Mutations in a minibinder against chorismate mutase

The target was chorismate mutase from Actinomycetes.

Target sequence: MNATVDGDRPQAEQTSPEQAAATIDDFRGEIDHLDAEILRLIKRRAEISRQIGQARMAAGGPRIVYNREMDVLARYRELGPEGRELAMILLRLGRGRLGH

Starting binder sequence: SAANRRLVASLRRDLRTMRRIVRRLERAESEDERDELEDEFQDVILYFWWTYLDVDPSDKPYFRRQGRRLVRLFDRAVA

Backbone model:
Amino acid sequence: MNATVDGDRPQAEQTSPEQAAATIDDFRGEIDHLDAEILRLIKRRAEISRQIGQARMAAGGPRIVYNREMDVLARYRELGPEGRELAMILLRLGRGRLGH
Amino acid sequence: SAANRRLVASLRRDLRTMRRIVRRLERAESEDERDELEDEFQDVILYFWWTYLDVDPSDKPYFRRQGRRLVRLFDRAVA
């Protein structure tokens, strides 16, 4: 190898500070969009879950539908340990913990 | 295995906790106490199922049956 020692580093030209900054800005824009979508979806999920719970209770049904909750937990296993915590948070939000 | 034994111990502990919560719900007189116990049960049953997903298949039938039984007891206690 003994490629050129000092003057030219092809890697540096491919990852110039200006190119890296532009790439980061593009990804941050996409992340900002994704975060907005995730938040919106979480709120909608929580609202629907509360409505389902209210309807179930009004019909005299059980407070807990364990088959449904277990199915949700299993779905989030794909994300590993963090998925476990995320699923717990989503299920709690759907319960309307502070006000039902 | 040592890992599975820890999961089984956790499941047994959760069952004991849930049984205790149901007994307290049956005796609870205030709405605030009932709300707290209901929230606690709902958290514990989720932790229980989460652990259940990872326990050895040979242990699953027993714990599935026990967990489902406790959910039924809870539903009766809060009805």

All structures and binding outcomes described here were predicted by computation, and none was measured.

1. F74Y was predicted to be binding-neutral. On binder helix 3, F74 rested against target I64, and tyrosine did the same, its hydroxyl finding no partner on the target. Elsewhere, binder Y47 traded a hydrogen bond to target R92 for contact with target R84, and binder Q42 gained a hydrogen bond to target R95. The starting design remained the running best.

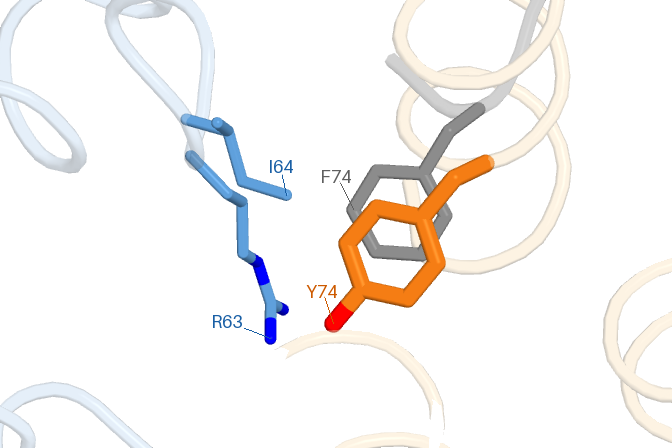
F74Y beside target R63 and I64, with the old side chain in gray, the new one in orange and target residues in blue. Only one of the repeated predictions is pictured each time, with dashes for its possible hydrogen bonds; a bond that most other predictions lack is treated as absent in the text.

2. Under R68W/D75Y, the modelled interface became neither stronger nor weaker. On helix 3, W68 kept the arginine's contact with target Y66 and added N67. D75 had touched target P62 and hydrogen-bonded to the R63 backbone; Y75 lay against target P62, I64 and Y66 and bonded to the I64 backbone instead. Binder F41, V71 and F74 all lost contact with target I64, which may have offset the additions. Neither mutation was kept.

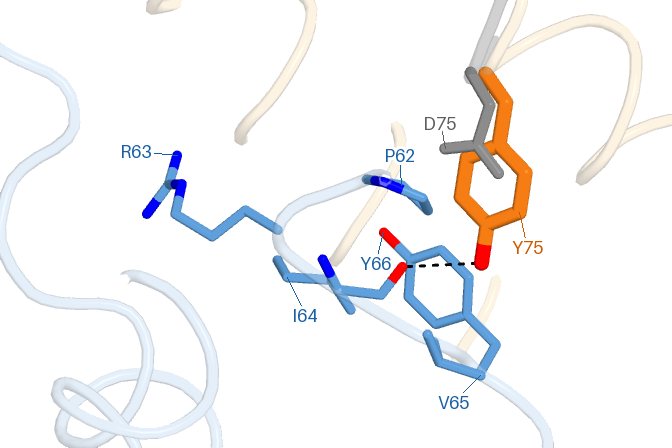
D75Y with the target stretch from P62 to Y66.

3. In the Y47E/W50R variant, predicted recognition of the target was poorer. On helix 2, Y47 had lain against target M88 and hydrogen-bonded to R92, while W50 had covered target L73, G83 and R84. The variant could not be placed reliably, so its contacts were unknown. Replacing aromatic rings with charges probably removed useful packing, though the two mutations were not tested separately. Both were dropped.

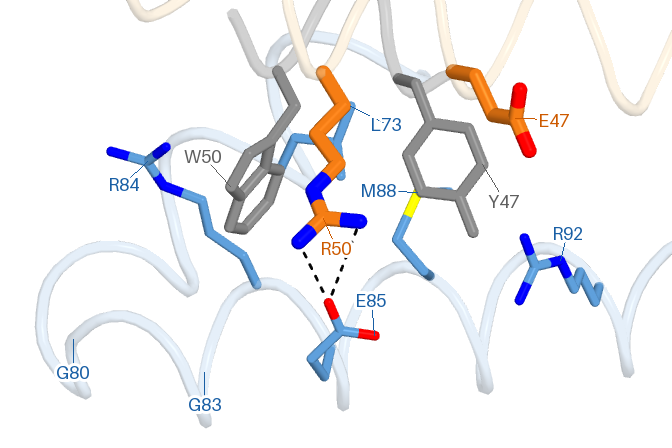
Y47E/W50R among target residues including L73, G83, R84, M88 and R92.

4. The Q42H/R68Y variant's computed affinity seemed about the same as that of the running best. On helix 2, H42 retained the glutamine's contacts with target I64 and R95 and added a hydrogen bond to Y66. Binder position 68 left target Y66 to touch and hydrogen-bond with N67. Among other shifts, binder F41 and V71 came away from target I64. The new polar contacts brought no net benefit, and the pair was set aside.

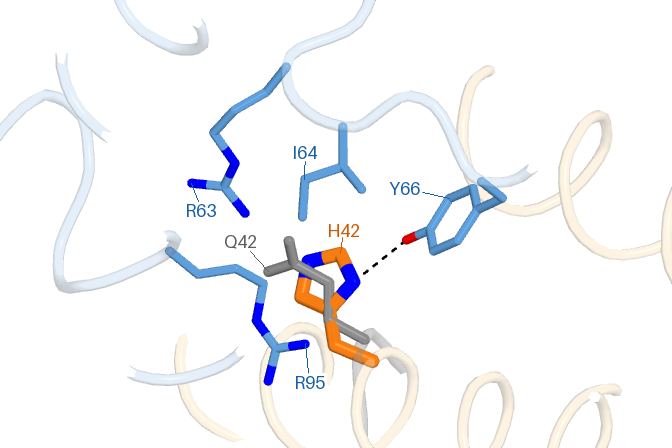
Q42H with target R63, I64, Y66 and R95.

5. For mutant D35A, predicted target binding was preserved. D35, on helix 2, had only grazed target H100, and alanine made no lasting contact, so there was apparently little to lose here. The hydrogen bond from binder Y47 to target R92 also disappeared without evident cost. The starting design stayed in place.

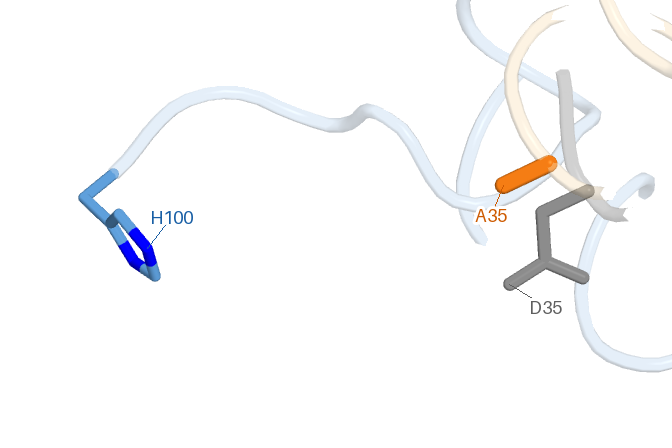
D35A near target H100.

6. L46H/R68K was a predicted gain for binding. L46, on helix 2, had sat against target E69, M88 and L91. Histidine kept those contacts and added a hydrogen bond to E69, while binder K68 leaned on target Y66 as the arginine had. Binder D39 gained a salt bridge to target R95, binder D43 reached target M88, and binder Y47 exchanged its bond to target R92 for contact with R84. Giving the E69 carboxylate a polar partner without sacrificing packing was a plausible explanation, but neither mutation was tested alone. L46H/R68K became the running best.

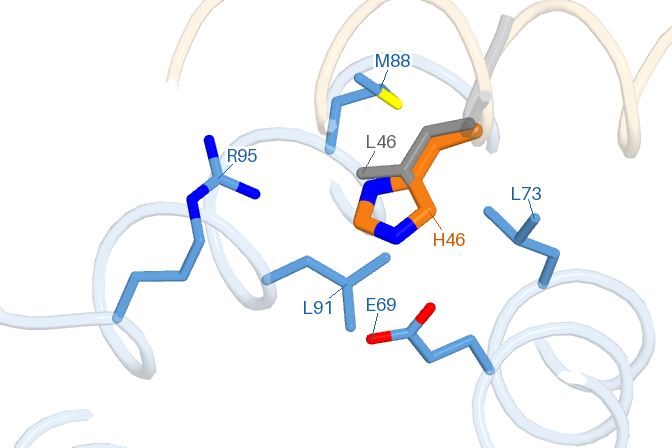
L46H with target E69, L73, M88, L91 and R95.

7. Under F41W/D43E, the interface was predicted to become far weaker. On helix 2, F41 had touched target I64, and D43 had rested on target M88 while forming salt bridges with R92 and R95. No dependable bound arrangement emerged for the variant. Both side chains grew and may no longer have fitted, but this step could not apportion the loss between them. The pair was discarded.

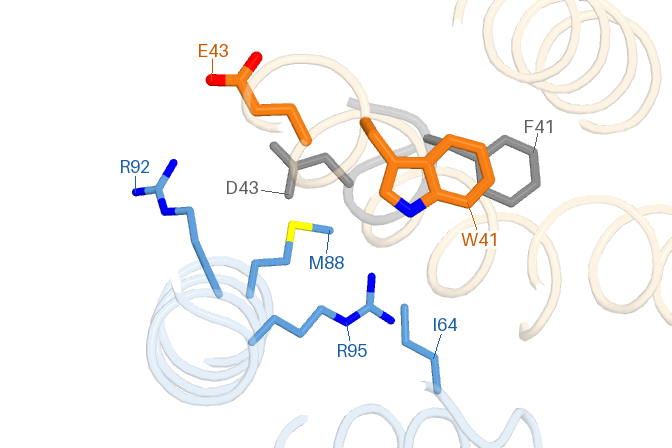
F41W/D43E with target I64, M88, R92 and R95.

8. In the Q42D/W49Y variant, modelled recognition of the target was poorer. D42 formed a salt bridge with target R95 but gave up the glutamine's contact with I64, and binder D39 and D43 lost their own bridges to R95. Y49, also on helix 2, met target Y66 and M70 as the tryptophan had. The short aspartate may have displaced existing charge pairs while sacrificing packing, although a cost from W49Y could not be excluded. Neither was carried forward.

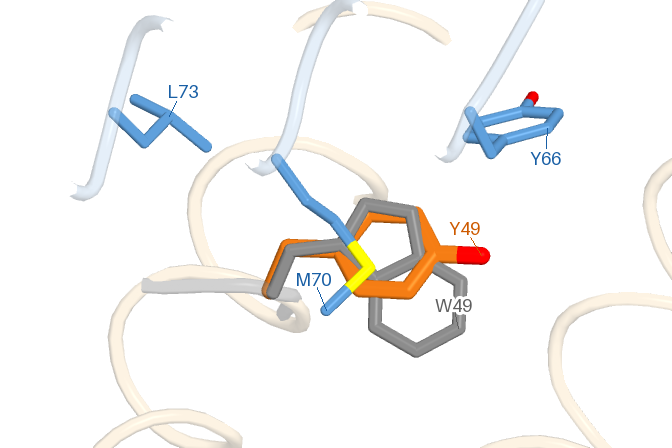
W49Y with target Y66, M70 and L73.

9. The Q42Y variant's predicted affinity was far higher than that of the running best. Tyrosine kept the contacts with target I64 and R95 and extended to L98. Nearby, binder H46 shifted its packing from target E69 to L73, and binder W49 gained contact with target E69 and a hydrogen bond to Y66. The improvement came even though binder D39 and D43 lost their salt bridges to target R95. A large ring probably covered I64 and the aliphatic part of R95 better than glutamine, or than the smaller histidine and aspartate tried in earlier pairs. Q42Y joined the running best.

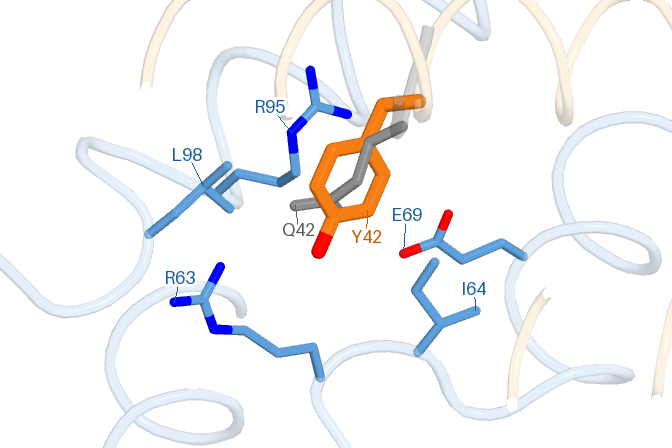
Q42Y with target R63, I64, E69, R95 and L98.

10. For mutant D75N, computed target binding was unchanged. Asparagine retained the contact with target P62 and the hydrogen bond to the R63 backbone, and added one to the I64 backbone; an amide can donate hydrogen bonds as well as accept them. Binder D39 also paired with target R97, and binder F74 touched target R63. These additions yielded no clear advantage, and D75N was not kept.

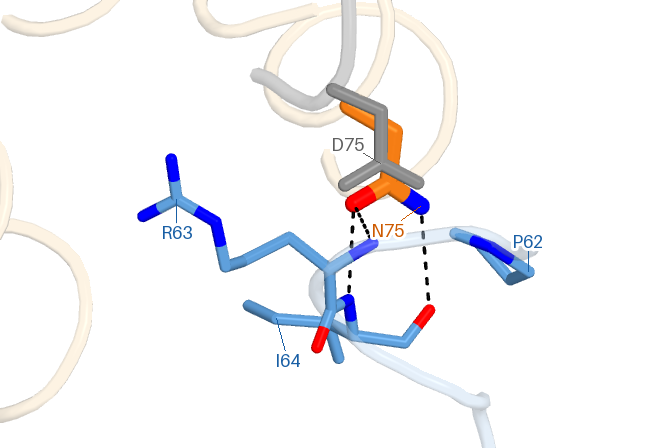
D75N beside target P62, R63 and I64.

11. D43E was a predicted loss for binding. Aspartate had lain against target M88 and formed a salt bridge with R92, whereas glutamate only brushed M88 and lost the bridge. Since the charge was the same, the extra methylene probably put the carboxylate out of position. This suggested that D43E had contributed to the loss in step 7, without clearing F41W. D43 was retained.

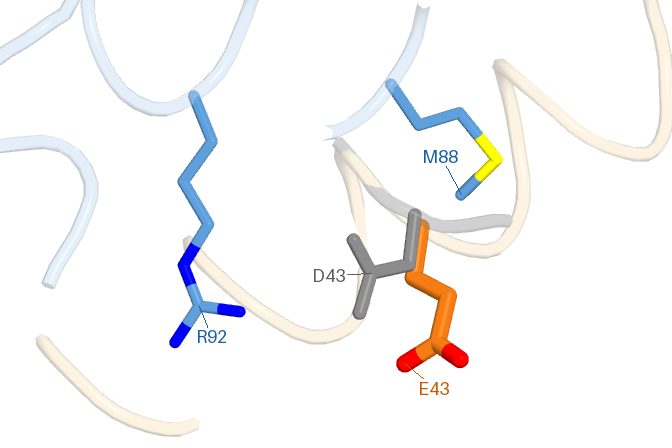
D43E with target M88 and R92.

12. Under W49I, the modelled interface became stronger. Tryptophan had spread across target I64, Y66, E69, M70 and L73, with a hydrogen bond to Y66. Isoleucine kept only the packing against Y66, M70 and L73, and binder I45 took the place of binder V71 against target Y66. The contacts alone did not explain the gain. A compact aliphatic side chain may have suited this patch better than an aromatic one, which would also be compatible with the W49Y pair in step 8. W49I was added to the running best.

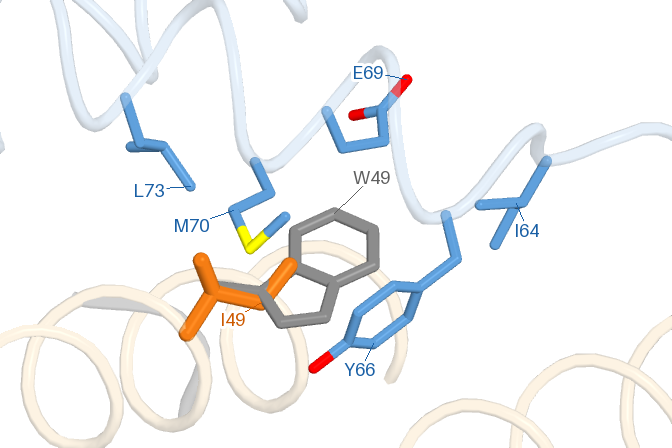
W49I with target I64, Y66, E69, M70 and L73.

13. In the V78T variant, predicted recognition of the target was intact. V78, near the end of helix 3, had touched target R63. The similarly shaped threonine kept that contact and added a hydrogen bond, and binder F74 also reached R63. The new bond may merely have replaced one to water. The running best was unchanged.

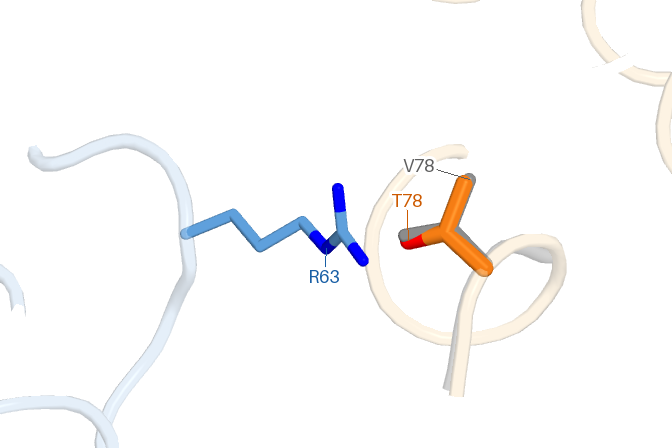
V78T beside target R63.

14. The G67S/D75N variant's computed affinity appeared to match that of the running best. On helix 3, G67 had hardly reached target Y66, while serine pressed against it and made a hydrogen bond. N75 again added a bond to the target I64 backbone, this time with packing as well. Binder I45 and I49 lost contact with target Y66 as binder V71 regained it, so the interface seemed rearranged more than reinforced. The pair was not adopted.

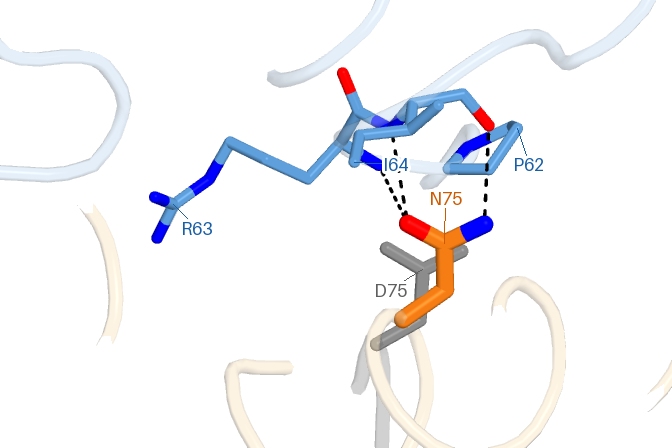
D75N with target P62, R63 and I64.

15. For mutant E38M, predicted target binding was preserved. On helix 2, E38 had formed a salt bridge with target R63. Methionine lay against that arginine instead, and binder F74 also gained contact with it. Either the bridge contributed little or the new packing made up for it. E38 stayed in the running best.

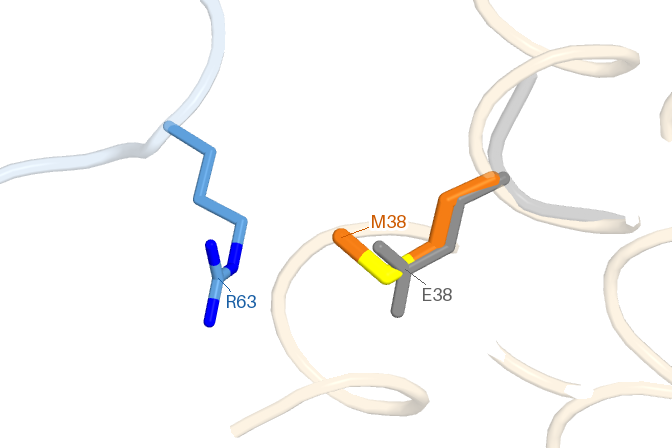
E38M beside target R63.

16. G67S alone was binding-neutral in the prediction. As in step 14, serine turned the glycine's marginal contact with target Y66 into packing and a hydrogen bond, while binder I45 lost its hold on Y66. Binder W50 gained a backbone hydrogen bond to target R77. Gains and losses apparently balanced, and the mutation was left out.

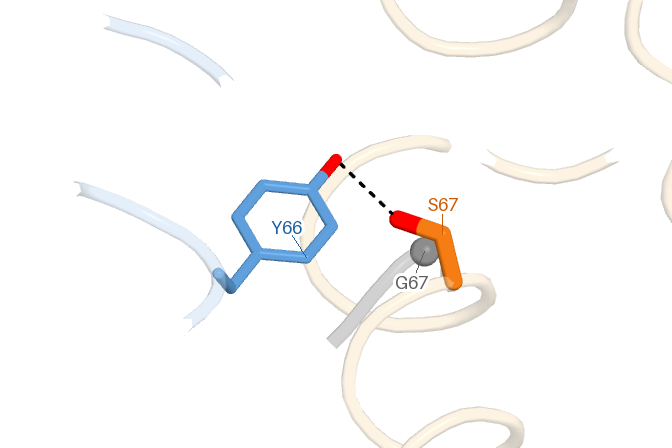
G67S beside target Y66.

17. Under L11M, the predicted interface became neither stronger nor weaker. Position 11 lay on binder helix 1, where neither leucine nor methionine made a persistent contact with the target. That probably explained why exchanging one hydrophobic side chain for another mattered so little. L11M was not kept.

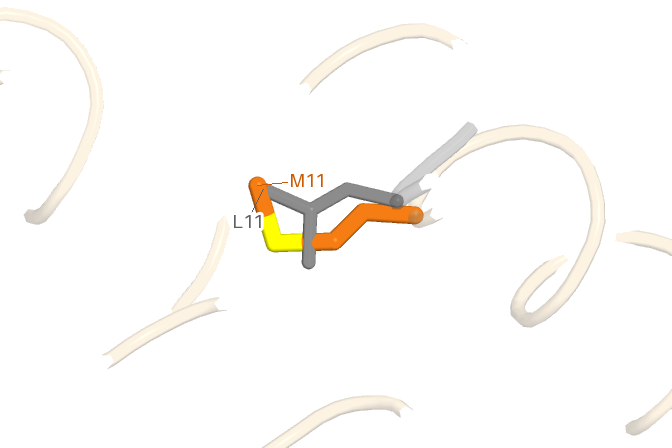
L11M, with no target residue close enough to be drawn.

The best design overall was Q42Y/L46H/W49I/R68K, assembled in steps 6, 9 and 12. It was predicted to bind far better than the starting design, and its interface was modelled with confidence.

Final binder sequence: SAANRRLVASLRRDLRTMRRIVRRLERAESEDERDELEDEFYDVIHYFIWTYLDVDPSDKPYFRRQGKRLVRLFDRAVA

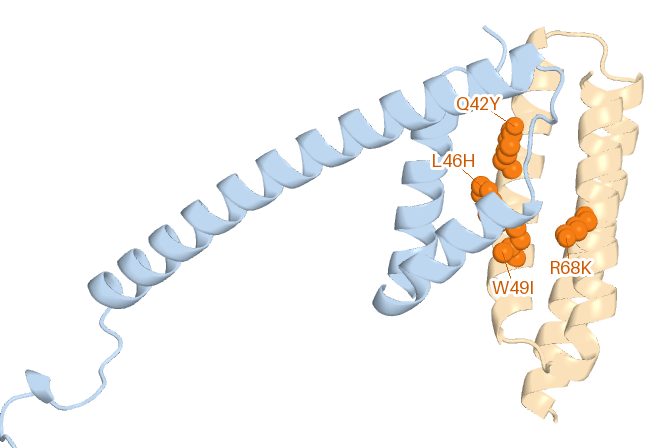
The whole final complex, with the target in pale blue, the binder in pale orange and the side chains that differ from the start as orange spheres.

The predictions favored an interface carried mainly by binder helix 2. The clearest preferences were a large aromatic tyrosine at 42, against target I64 and R95; a compact hydrophobic isoleucine at 49, against target Y66, M70 and L73; and a short aspartate at 43, paired with target R92. Histidine at 46, hydrogen-bonded to target E69 amid L73, M88 and L91, was favored in combination with lysine at 68. Binder Y47 and W50 supplied aromatic packing around target L73, R84 and M88. Binder Y52, L53 and D54 extended the interface over target M70, A74 and R77, but were never varied.

Binder helix 3 lined the target stretch from P62 to Y66 and tolerated several substitutions, although extra hydrogen bonds from positions 67, 75 and 78 brought no predicted gain. The changes to avoid were lengthening binder D43 to glutamate, alone or with F41W, replacing the rings at 47 and 50 together with charged residues, and combining aspartate at 42 with tyrosine at 49. Overall, the predictions favored side chains of well-matched size and shape on helix 2 over simply adding polar contacts.